Student: What is the target?

Tutor: A fatty acid-binding protein-like molecule from crabs (Eubrachyura). The site spans a helical region, neighbouring strands and their loops.

Student: The target sequence is: MVQFNGTYKLEKNENLDAFLSKMDVGFMKRKMAGSVKPSVVIEVEGDKWKLVTHTPASTITWDFTLGTEVTLPTNEGREVKAVFTLEGNKLIQRSLTGKEAEVDNVREFTDDAFIMHLTHKESGLKCTRTFKRT

The starting antibody Fv is: VH: QVKLVESGGGVVQPGRSLRLSCEASGFTISKNNIHWVRQAPGKGLEWVAVIDVNGDNKYYADSVKGRFTISRDNSKNTVFMQMDSLRAEDTAVYYCHRFTIHNTGWEHYWGQGTLVTVSS VL: DIQMTQSPSTLSASVGDRVTITCRASQFGSFFLAWYQQKPGKAPKLLIYKASTLQSGVPSRFSGSGSETHFTLTISSLQPDDVATYYCQESDLAQFTFGQGTKVEIK

Co-folded model of the target and the binder:
């Protein structure tokens, strides 16, 4: 069984600029997204999850329960309605609204990392973001 | 009560230095990003700098890059801004500001400000 | 850097008037958009966040709207207590950008 709890730092992005361009993110925001190394603190108690993302500008806290719809603030300043499910070592985010609904988002955990797999549903364009445990 | 208190302002000649402090009470600064925002007399708000929770990431407005340095001392619950090579256009009230986002709401706290006057 | 342009710079209206302040971002993208009120000698006060969400304790005559690069703050019926300077603000992953401000006065 994989341990989810811990602090993870972004180590690398693969195809992030092209992916964000597909999502209509402006050039300055794409440039900033490529240079920032956020950290994520994860705390899990049963089905209750807390994800705390630290960026230079702000700390964004997500509290959610698996299987229960929640409204969450995004780094882009929007709200998204989502449902999270856990399938083995994969946390699956099913977003129901906005631009986020066009994307499959899966966080795949290992003992020392999680990999965020992003796929734009219509085009099939993929992006990965690797966060290493610290 | 959550509070942010700025200090270290004063009157200095151009080319001199000042160090501002932002001391937090009612919350732990080690879990918070802290911003500096300034306002010249009769002018609008201008973002100046930010330091993240670990101090690893620091960002500055172009107008102050290379002259100002933001830092933190979590044991003193305080963020600092060292201001070197001060210019007349740096004359302003300097606020520190905490900004956090949660799916149940946003939290915003401003200090009362500390005045820096750069004049000969 | 992203620029935020507010208009008008100064607005003079009568008590009870509907007033509208606009804010335009220089670059398309997703933003955290907020509106602040500032009275002389005071720190800014948050009125609106997420472009249209009213902060707790703010009178319902304030509202925000807009998306992408164009945003508005509306006061449906101007009151004497609303005499202040208003700022829009956006943020991204690292920095904030403020508009230059709109001073609202009573005729």
């Amino acid at each position: 069984m994989v341990q989810f709890n811990g602090t993870y730092k972004l180590e690398k992005n693969e195809n992030l600029d092209a992916f964000l361009s597909k999502m209509d993110v402006g050039f300055m925001k794409r440039k900033m997204a490529g240079s920032v190394k956020p950290s994520v603190v994860i705390e899990v108690e049963g089905d209750k999850w807390k994800l705390v993302t630290h960026t230079p500008a702000s700390t964004i806290t997500w509290d959610f329960t698996l299987g229960t719809e929640v409204t969450l603030p995004t780094n882009e300043g929007r709200e998204v309605k989502a449902v999270f499910t856990l399938e083995g070592n994969k946390l699956i985010q099913r977003s129901l609204t906005g631009k986020e609904a066009e994307v499959d988002n899966v966080r795949e955990f290992t003992d020392d990392a999680f990999i965020m797999h992003l796929t734009h549903k219509e085009s099939g364009l993929k992006c990965t973001r690797t966060f290493k445990r610290t | 009560q959550v509070k942010l208190v700025e200090s270290g302002g004063g009157v200095v000649q151009p080319g001199r230095s000042l160090r501002l402090s932002c001391e937090a009470s009612g919350f732990t600064i080690s879990k918070n990003n802290i911003h500096w925002v300034r306002q010249a007399p009769g002018k609008g708000l201008e973002w100046v700098a930010v330091i993240d929770v670990n101090g690893d990431n620091k960002y500055y407005a172009d107008s102050v890059k290379g002259r100002f340095t933001i830092s933190r001392d979590n044991s003193k619950n305080t963020v600092f801004m060292q201001m070197d090579s001060l210019r007349a256009e740096d004359t302003a009230v300097y606020y520190c500001h905490r900004f956090t986002i949660h799916n149940t709401g946003w939290e915003h706290y401003w200090g009362q400000g500390t005045l820096v006057t750069v004049s000969s | 850097d992203i620029q935020m342009t507010q208009s008008p710079s100064t607005l003079s209206a009568s008590v009870g008037d509907r007033v509208t302040i606009t804010c335009r971002a220089s670059q398309f993208g997703s933003f955290f958009l907020a509106w602040y009120q500032q009275k002389p000698g005071k720190a800014p006060k948050l009125l609106i966040y997420k472009a249209s969400t009213l902060q707790s304790g703010v009178p319902s005559r304030f509202s925000g709207s807009g998306s992408e690069t164009h945003f508005t703050l509306t006061i449906s019926s101007l009151q004497p207590d609303d005499v202040a300077t208003y700022y829009c603000q956006e943020s991204d992953l690292a920095q904030f950008t403020f508009g230059q401000g709109t001073k609202v006065e009573i005729k």

Tutor: Numbering is sequential along each chain; residues without VH or VL belong to the target. All structures and binding effects here are computed, not measured.

Student: What does VL p.Phe31Met do? The phenylalanine touches Lys29.

Tutor: Predicted affinity is about the same, so the parent sequence stays. Methionine lies against Asn75 and Glu76, apparently an even trade.

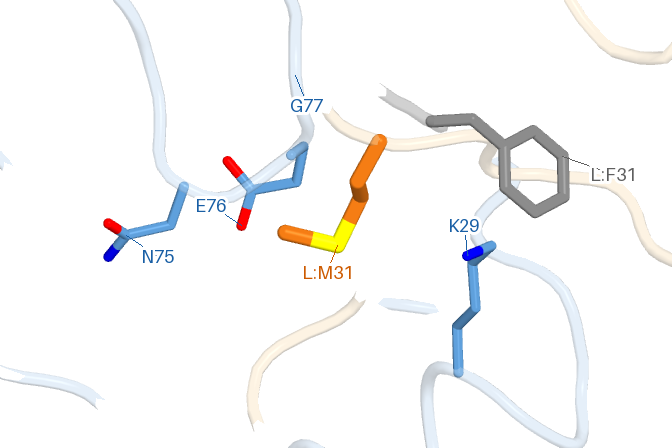
VL p.Phe31Met near Lys29, Asn75 and Glu76, with the old side chain gray, the new orange and target residues blue. Only one of the repeated predictions is pictured each time, with dashes for its possible hydrogen bonds; the text goes by what most predictions agree on, which may be fewer bonds.

Student: And VL p.Ala94Tyr, where alanine touches Met32 and Pro56?

Tutor: It ranks higher and becomes the parent sequence. Tyrosine keeps both contacts, adds Val36 and hydrogen-bonds to the Met32 and Ala33 backbone. Its ring probably covers nonpolar surface that alanine cannot reach.

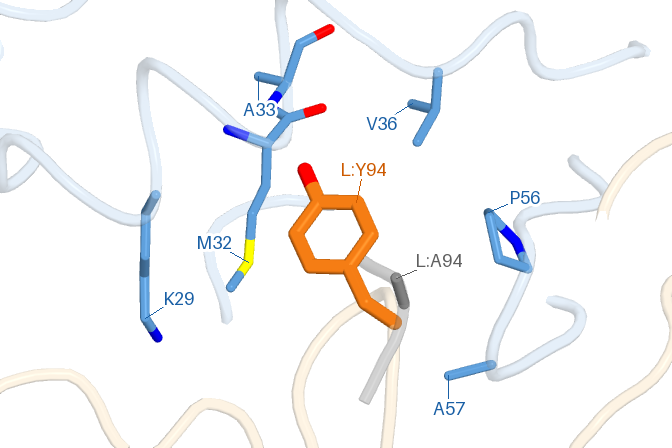
VL p.Ala94Tyr with Met32, Ala33, Val36 and Pro56.

Student: What about VH p.Asn57Glu with VL p.Asp92Asn? The asparagine grazes Lys37 and Pro56; the aspartate grazes Lys29, Met32, Ala57 and Ser58.

Tutor: Predicted affinity is higher, and both carry forward. VH Glu57 rests on Pro56 and VL Asn92 on Met32. A neutral amide may suit methionine better than a charge does, but neither substitution is tested alone.

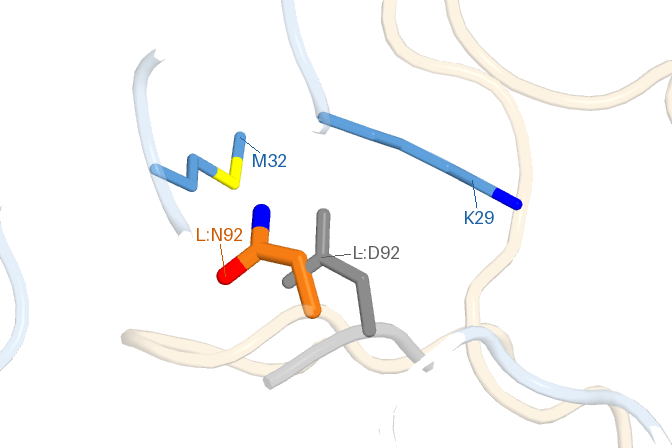
VL p.Asp92Asn beside Lys29 and Met32.

Student: VH Val50 only brushes Pro56 and Ala57. How does VH p.Val50Phe fare?

Tutor: It ranks far lower. The ring meets Thr55 and Pro56, but VH Asn33 loses its Pro56 backbone hydrogen bond and contact with Ala57 and Ser58. The bulk probably displaces this loop.

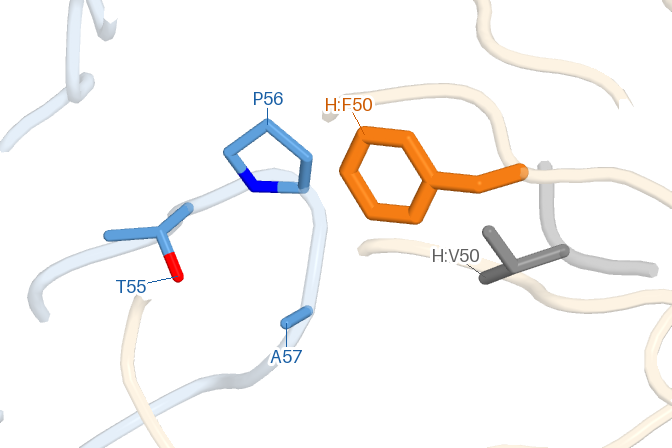
VH p.Val50Phe with Thr55, Pro56 and Ala57.

Student: And VH p.Val50Pro with VH p.Ile101Glu? The valine brushes that same loop; the isoleucine touches Ile60 and Pro73 and pairs backbones with Thr59 and Thr61.

Tutor: Predicted affinity is lower. Proline touches Pro56, while glutamate keeps the pairing and Pro73 but loses Ile60. Charge may suit that nonpolar patch poorly, though proline could also be responsible.

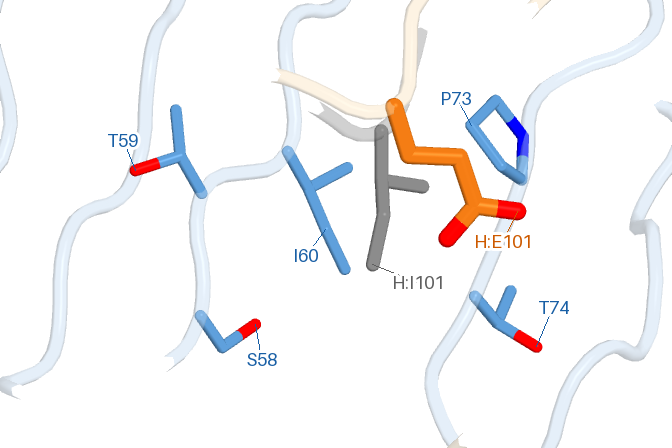
VH p.Ile101Glu near Thr59, Ile60 and Pro73.

Student: VH Asn103 hydrogen-bonds to the Thr61 and Asp63 backbone and touches Leu72. What of VH p.Asn103Gln?

Tutor: The ranking holds level, leaving the parent sequence unchanged. Glutamine loses the Thr61 bond but retains the Asp63 bond and Leu72, so a longer amide seems acceptable.

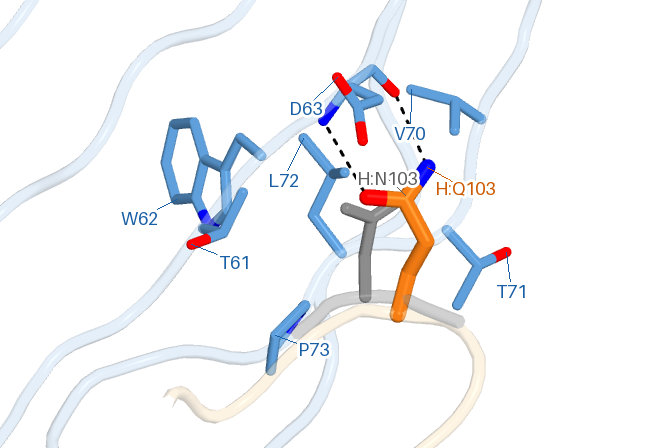
VH p.Asn103Gln with Thr61, Asp63 and Leu72.

Student: What about VH p.Asn33Gln with VH p.His35Met? The asparagine hydrogen-bonds to Thr55, Pro56 and Thr59, the histidine to the Ala57 backbone.

Tutor: This variant ranks lower. Glutamine touches His54 but keeps only the Thr55 bond, and methionine has no lasting contact. The thinner polar network probably costs, though the two effects cannot be separated.

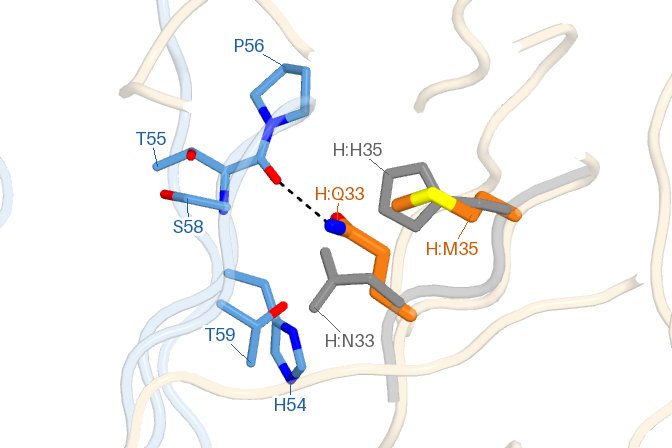
VH p.Asn33Gln and p.His35Met near Thr55, Pro56 and Thr59, with the old binder overlaid on the new pose.

Student: And VH p.Phe99His with VL p.Phe32Ile? VH Phe99 has no stable contact here; VL Phe32 touches Ile60 and Gly77.

Tutor: Predicted affinity hardly moves, and neither is kept. Histidine skims Ala57 through Thr59, and isoleucine skims Ser58, Asn75 and Gly77. Neither phenylalanine appears essential.

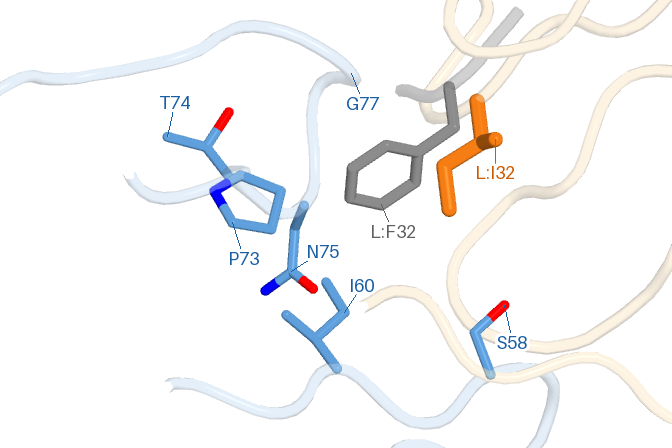
VL p.Phe32Ile near Ile60, Asn75 and Gly77.

Student: In this parent sequence, VL Phe31 touches Lys29, Met32, Asn75 and Glu76. What does VL p.Phe31His do?

Tutor: It lowers predicted affinity. Histidine hydrogen-bonds to Lys29 and retains Glu76, but loses Met32 and Asn75. Since methionine is tolerated, nonpolar coverage may matter more than that bond.

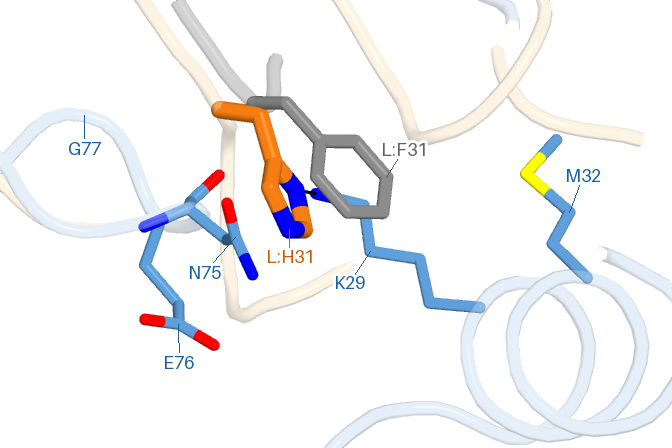
VL p.Phe31His with Lys29, Met32, Asn75 and Glu76.

Student: How about VH p.Asp52Tyr with VL p.Gly29Ser? The aspartate touches Pro56, and the glycine grazes Lys29.

Tutor: The pair ranks lower. Tyrosine meets Thr55 and Pro56, serine makes no lasting contact, and VH Asn33 again loses its Pro56 bond. Crowding is plausible, but serine may contribute.

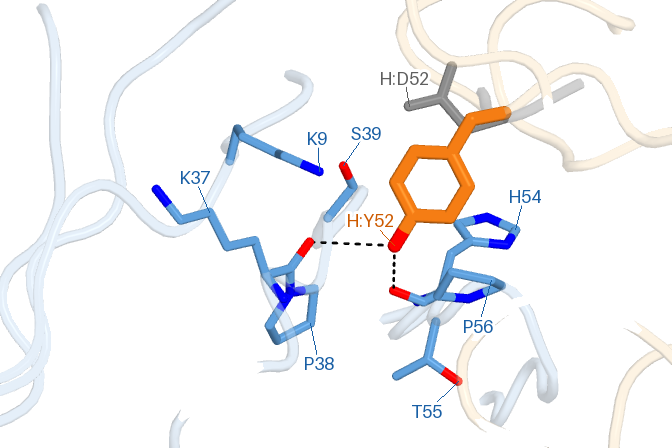
VH p.Asp52Tyr near Thr55 and Pro56, with the old binder overlaid on the new pose.

Student: And VH p.Asn103Leu, replacing the residue bonded to Thr61 and Asp63?

Tutor: Predicted affinity is much lower, and the complex cannot be modelled reliably. Leucine resembles asparagine in size, but its side chain cannot hydrogen-bond. Given the glutamine result, the amide probably matters.

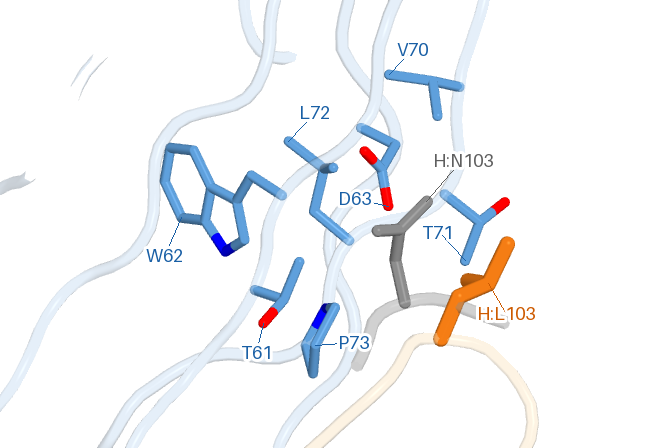
VH p.Asn103Leu with Thr61, Asp63 and Leu72.

Student: What of VL p.Phe31Ile with VL p.Phe32Tyr? The first ring spans Lys29, Met32, Asn75 and Glu76, the second Ile60 and Gly77.

Tutor: Together they rank lower. Isoleucine touches only Gly77, and tyrosine hydrogen-bonds to the Thr74 backbone. The branched isoleucine may lack reach, although this pair cannot establish that.

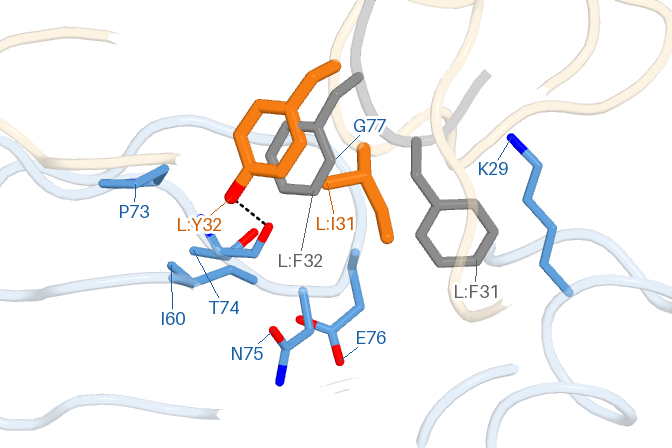
VL p.Phe31Ile and p.Phe32Tyr near Lys29, Thr74 and Gly77.

Student: What happens with VH p.Asn33Asp, where the amide sits among Thr55 through Thr59?

Tutor: The variant ranks far lower, with no dependable binding arrangement. Aspartate has the same shape, but its charged side chain cannot donate hydrogen bonds, which the backbone carbonyls here probably require.

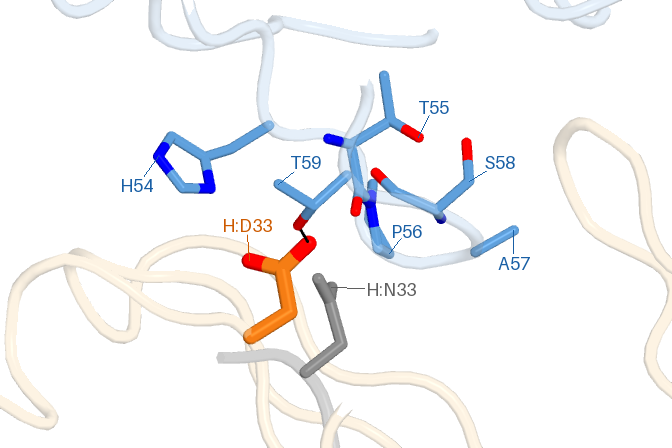
VH p.Asn33Asp beside Thr55 through Thr59.

Student: And VL p.Phe31Tyr with VL p.Lys50Trp? The phenylalanine bridges Lys29 and Met32 to Asn75 and Glu76; the lysine forms a salt bridge with Glu79.

Tutor: Predicted affinity comes out lower. Tyrosine retains only Lys29 and Met32, while tryptophan covers Ile60, Pro73, Thr74 and Gly77. That may not repay the lost salt bridge, though either substitution could be responsible.

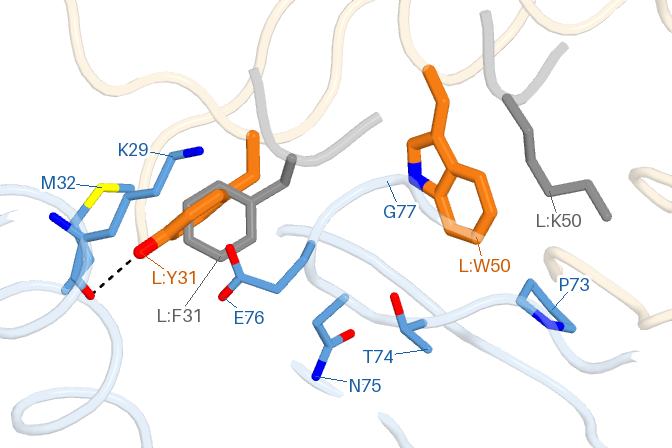
VL p.Phe31Tyr and p.Lys50Trp near Lys29, Met32, Pro73 and Gly77.

Student: How does VH p.Asn103Tyr with VL p.Phe32His fare? The asparagine holds Thr61, Asp63 and Leu72, the phenylalanine Ile60 and Gly77.

Tutor: It ranks much lower. Tyrosine merely skims Thr71 and Pro73, while histidine hydrogen-bonds to the Asn75 backbone. The leucine result suggests the missing amide is the main cost, without clearing histidine.

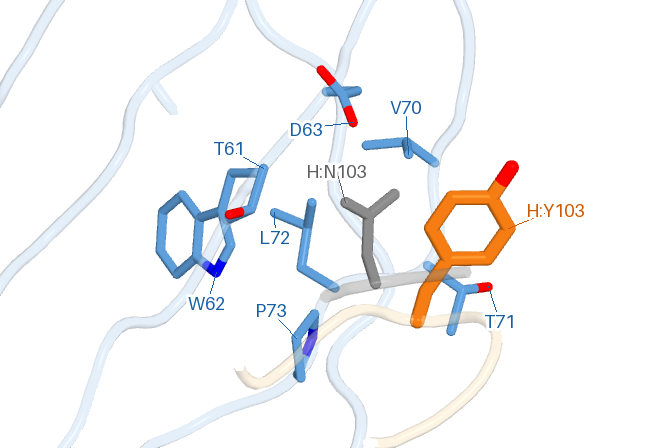
VH p.Asn103Tyr near Thr61, Asp63, Thr71 and Pro73.

Student: What about VH p.Tyr59Phe with VL p.Leu93Tyr? VH Tyr59 touches Pro56; VL Leu93 touches Met32, Val36 and Thr55 and pairs backbones with Ala57.

Tutor: Predicted affinity is higher, and both join the parent sequence. VH Phe59 adds Val36, while VL Tyr93 keeps the pairing and lies against Lys29, Met32 and Ala33. Better nonpolar coverage of the helix may explain it, but the credit cannot be divided.

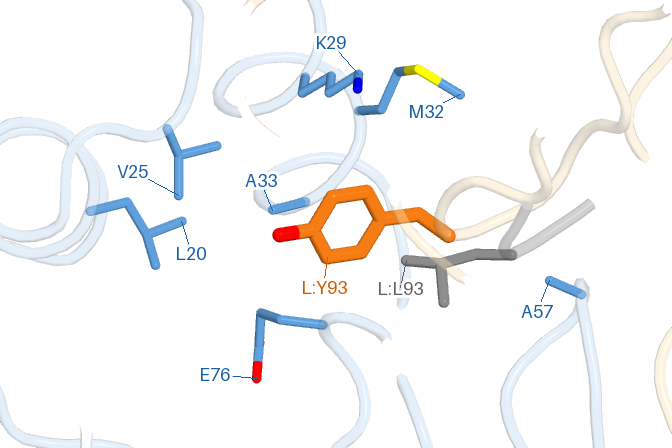
VL p.Leu93Tyr with Lys29, Met32, Ala33 and Ala57.

Student: And VL p.Phe32Tyr alone? The ring now touches Ile60, Asn75 and Gly77.

Tutor: It ranks about the same and is not kept. Tyrosine gains a hydrogen bond to the Thr74 backbone but loses Ile60, seemingly a balanced exchange. This hints that VL Ile31 causes the earlier pair's drop, although the parent sequence differs.

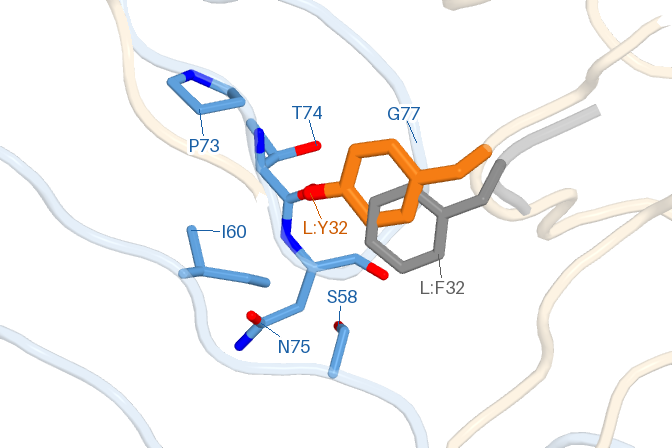
VL p.Phe32Tyr with Ile60, Thr74, Asn75 and Gly77.

Student: Which design is best overall?

Tutor: The one carrying VH p.Asn57Glu and p.Tyr59Phe with VL p.Asp92Asn, p.Leu93Tyr and p.Ala94Tyr. Its interface is confidently modelled, and its predicted affinity is much higher than at the start.

Its sequence is: VH: QVKLVESGGGVVQPGRSLRLSCEASGFTISKNNIHWVRQAPGKGLEWVAVIDVNGDEKFYADSVKGRFTISRDNSKNTVFMQMDSLRAEDTAVYYCHRFTIHNTGWEHYWGQGTLVTVSS VL: DIQMTQSPSTLSASVGDRVTITCRASQFGSFFLAWYQQKPGKAPKLLIYKASTLQSGVPSRFSGSGSETHFTLTISSLQPDDVATYYCQESNYYQFTFGQGTKVEIK

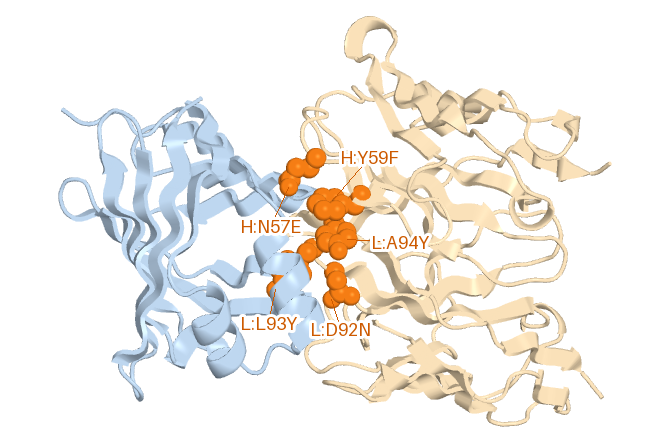
The final complex, with the target pale blue, the binder pale orange and side chains differing from the start as orange spheres.

Student: What does this target want from a binder?

Tutor: The predictions favor aromatic coverage of Met32, Ala33, Val36 and Pro56, most clearly by VL Tyr94, with VL Tyr93 and VH Phe59 alongside. They favor hydrogen-bond donors against exposed backbone: VH Asn33 and VH His35 at Thr55 through Ser58, and an amide at VH 103 beside Asp63.

With less certainty, they favor nonpolar VH Ile101 over Ile60 and Pro73, phenylalanine or methionine at VL 31, and VL Lys50 opposite Glu79. VL 32 is more forgiving.

They disfavor an acid at VH 33, losing the amide at VH 103, and a bulky ring at VH 50 or possibly VH 52, where extra contact seems to disturb the neighbouring hydrogen bonds.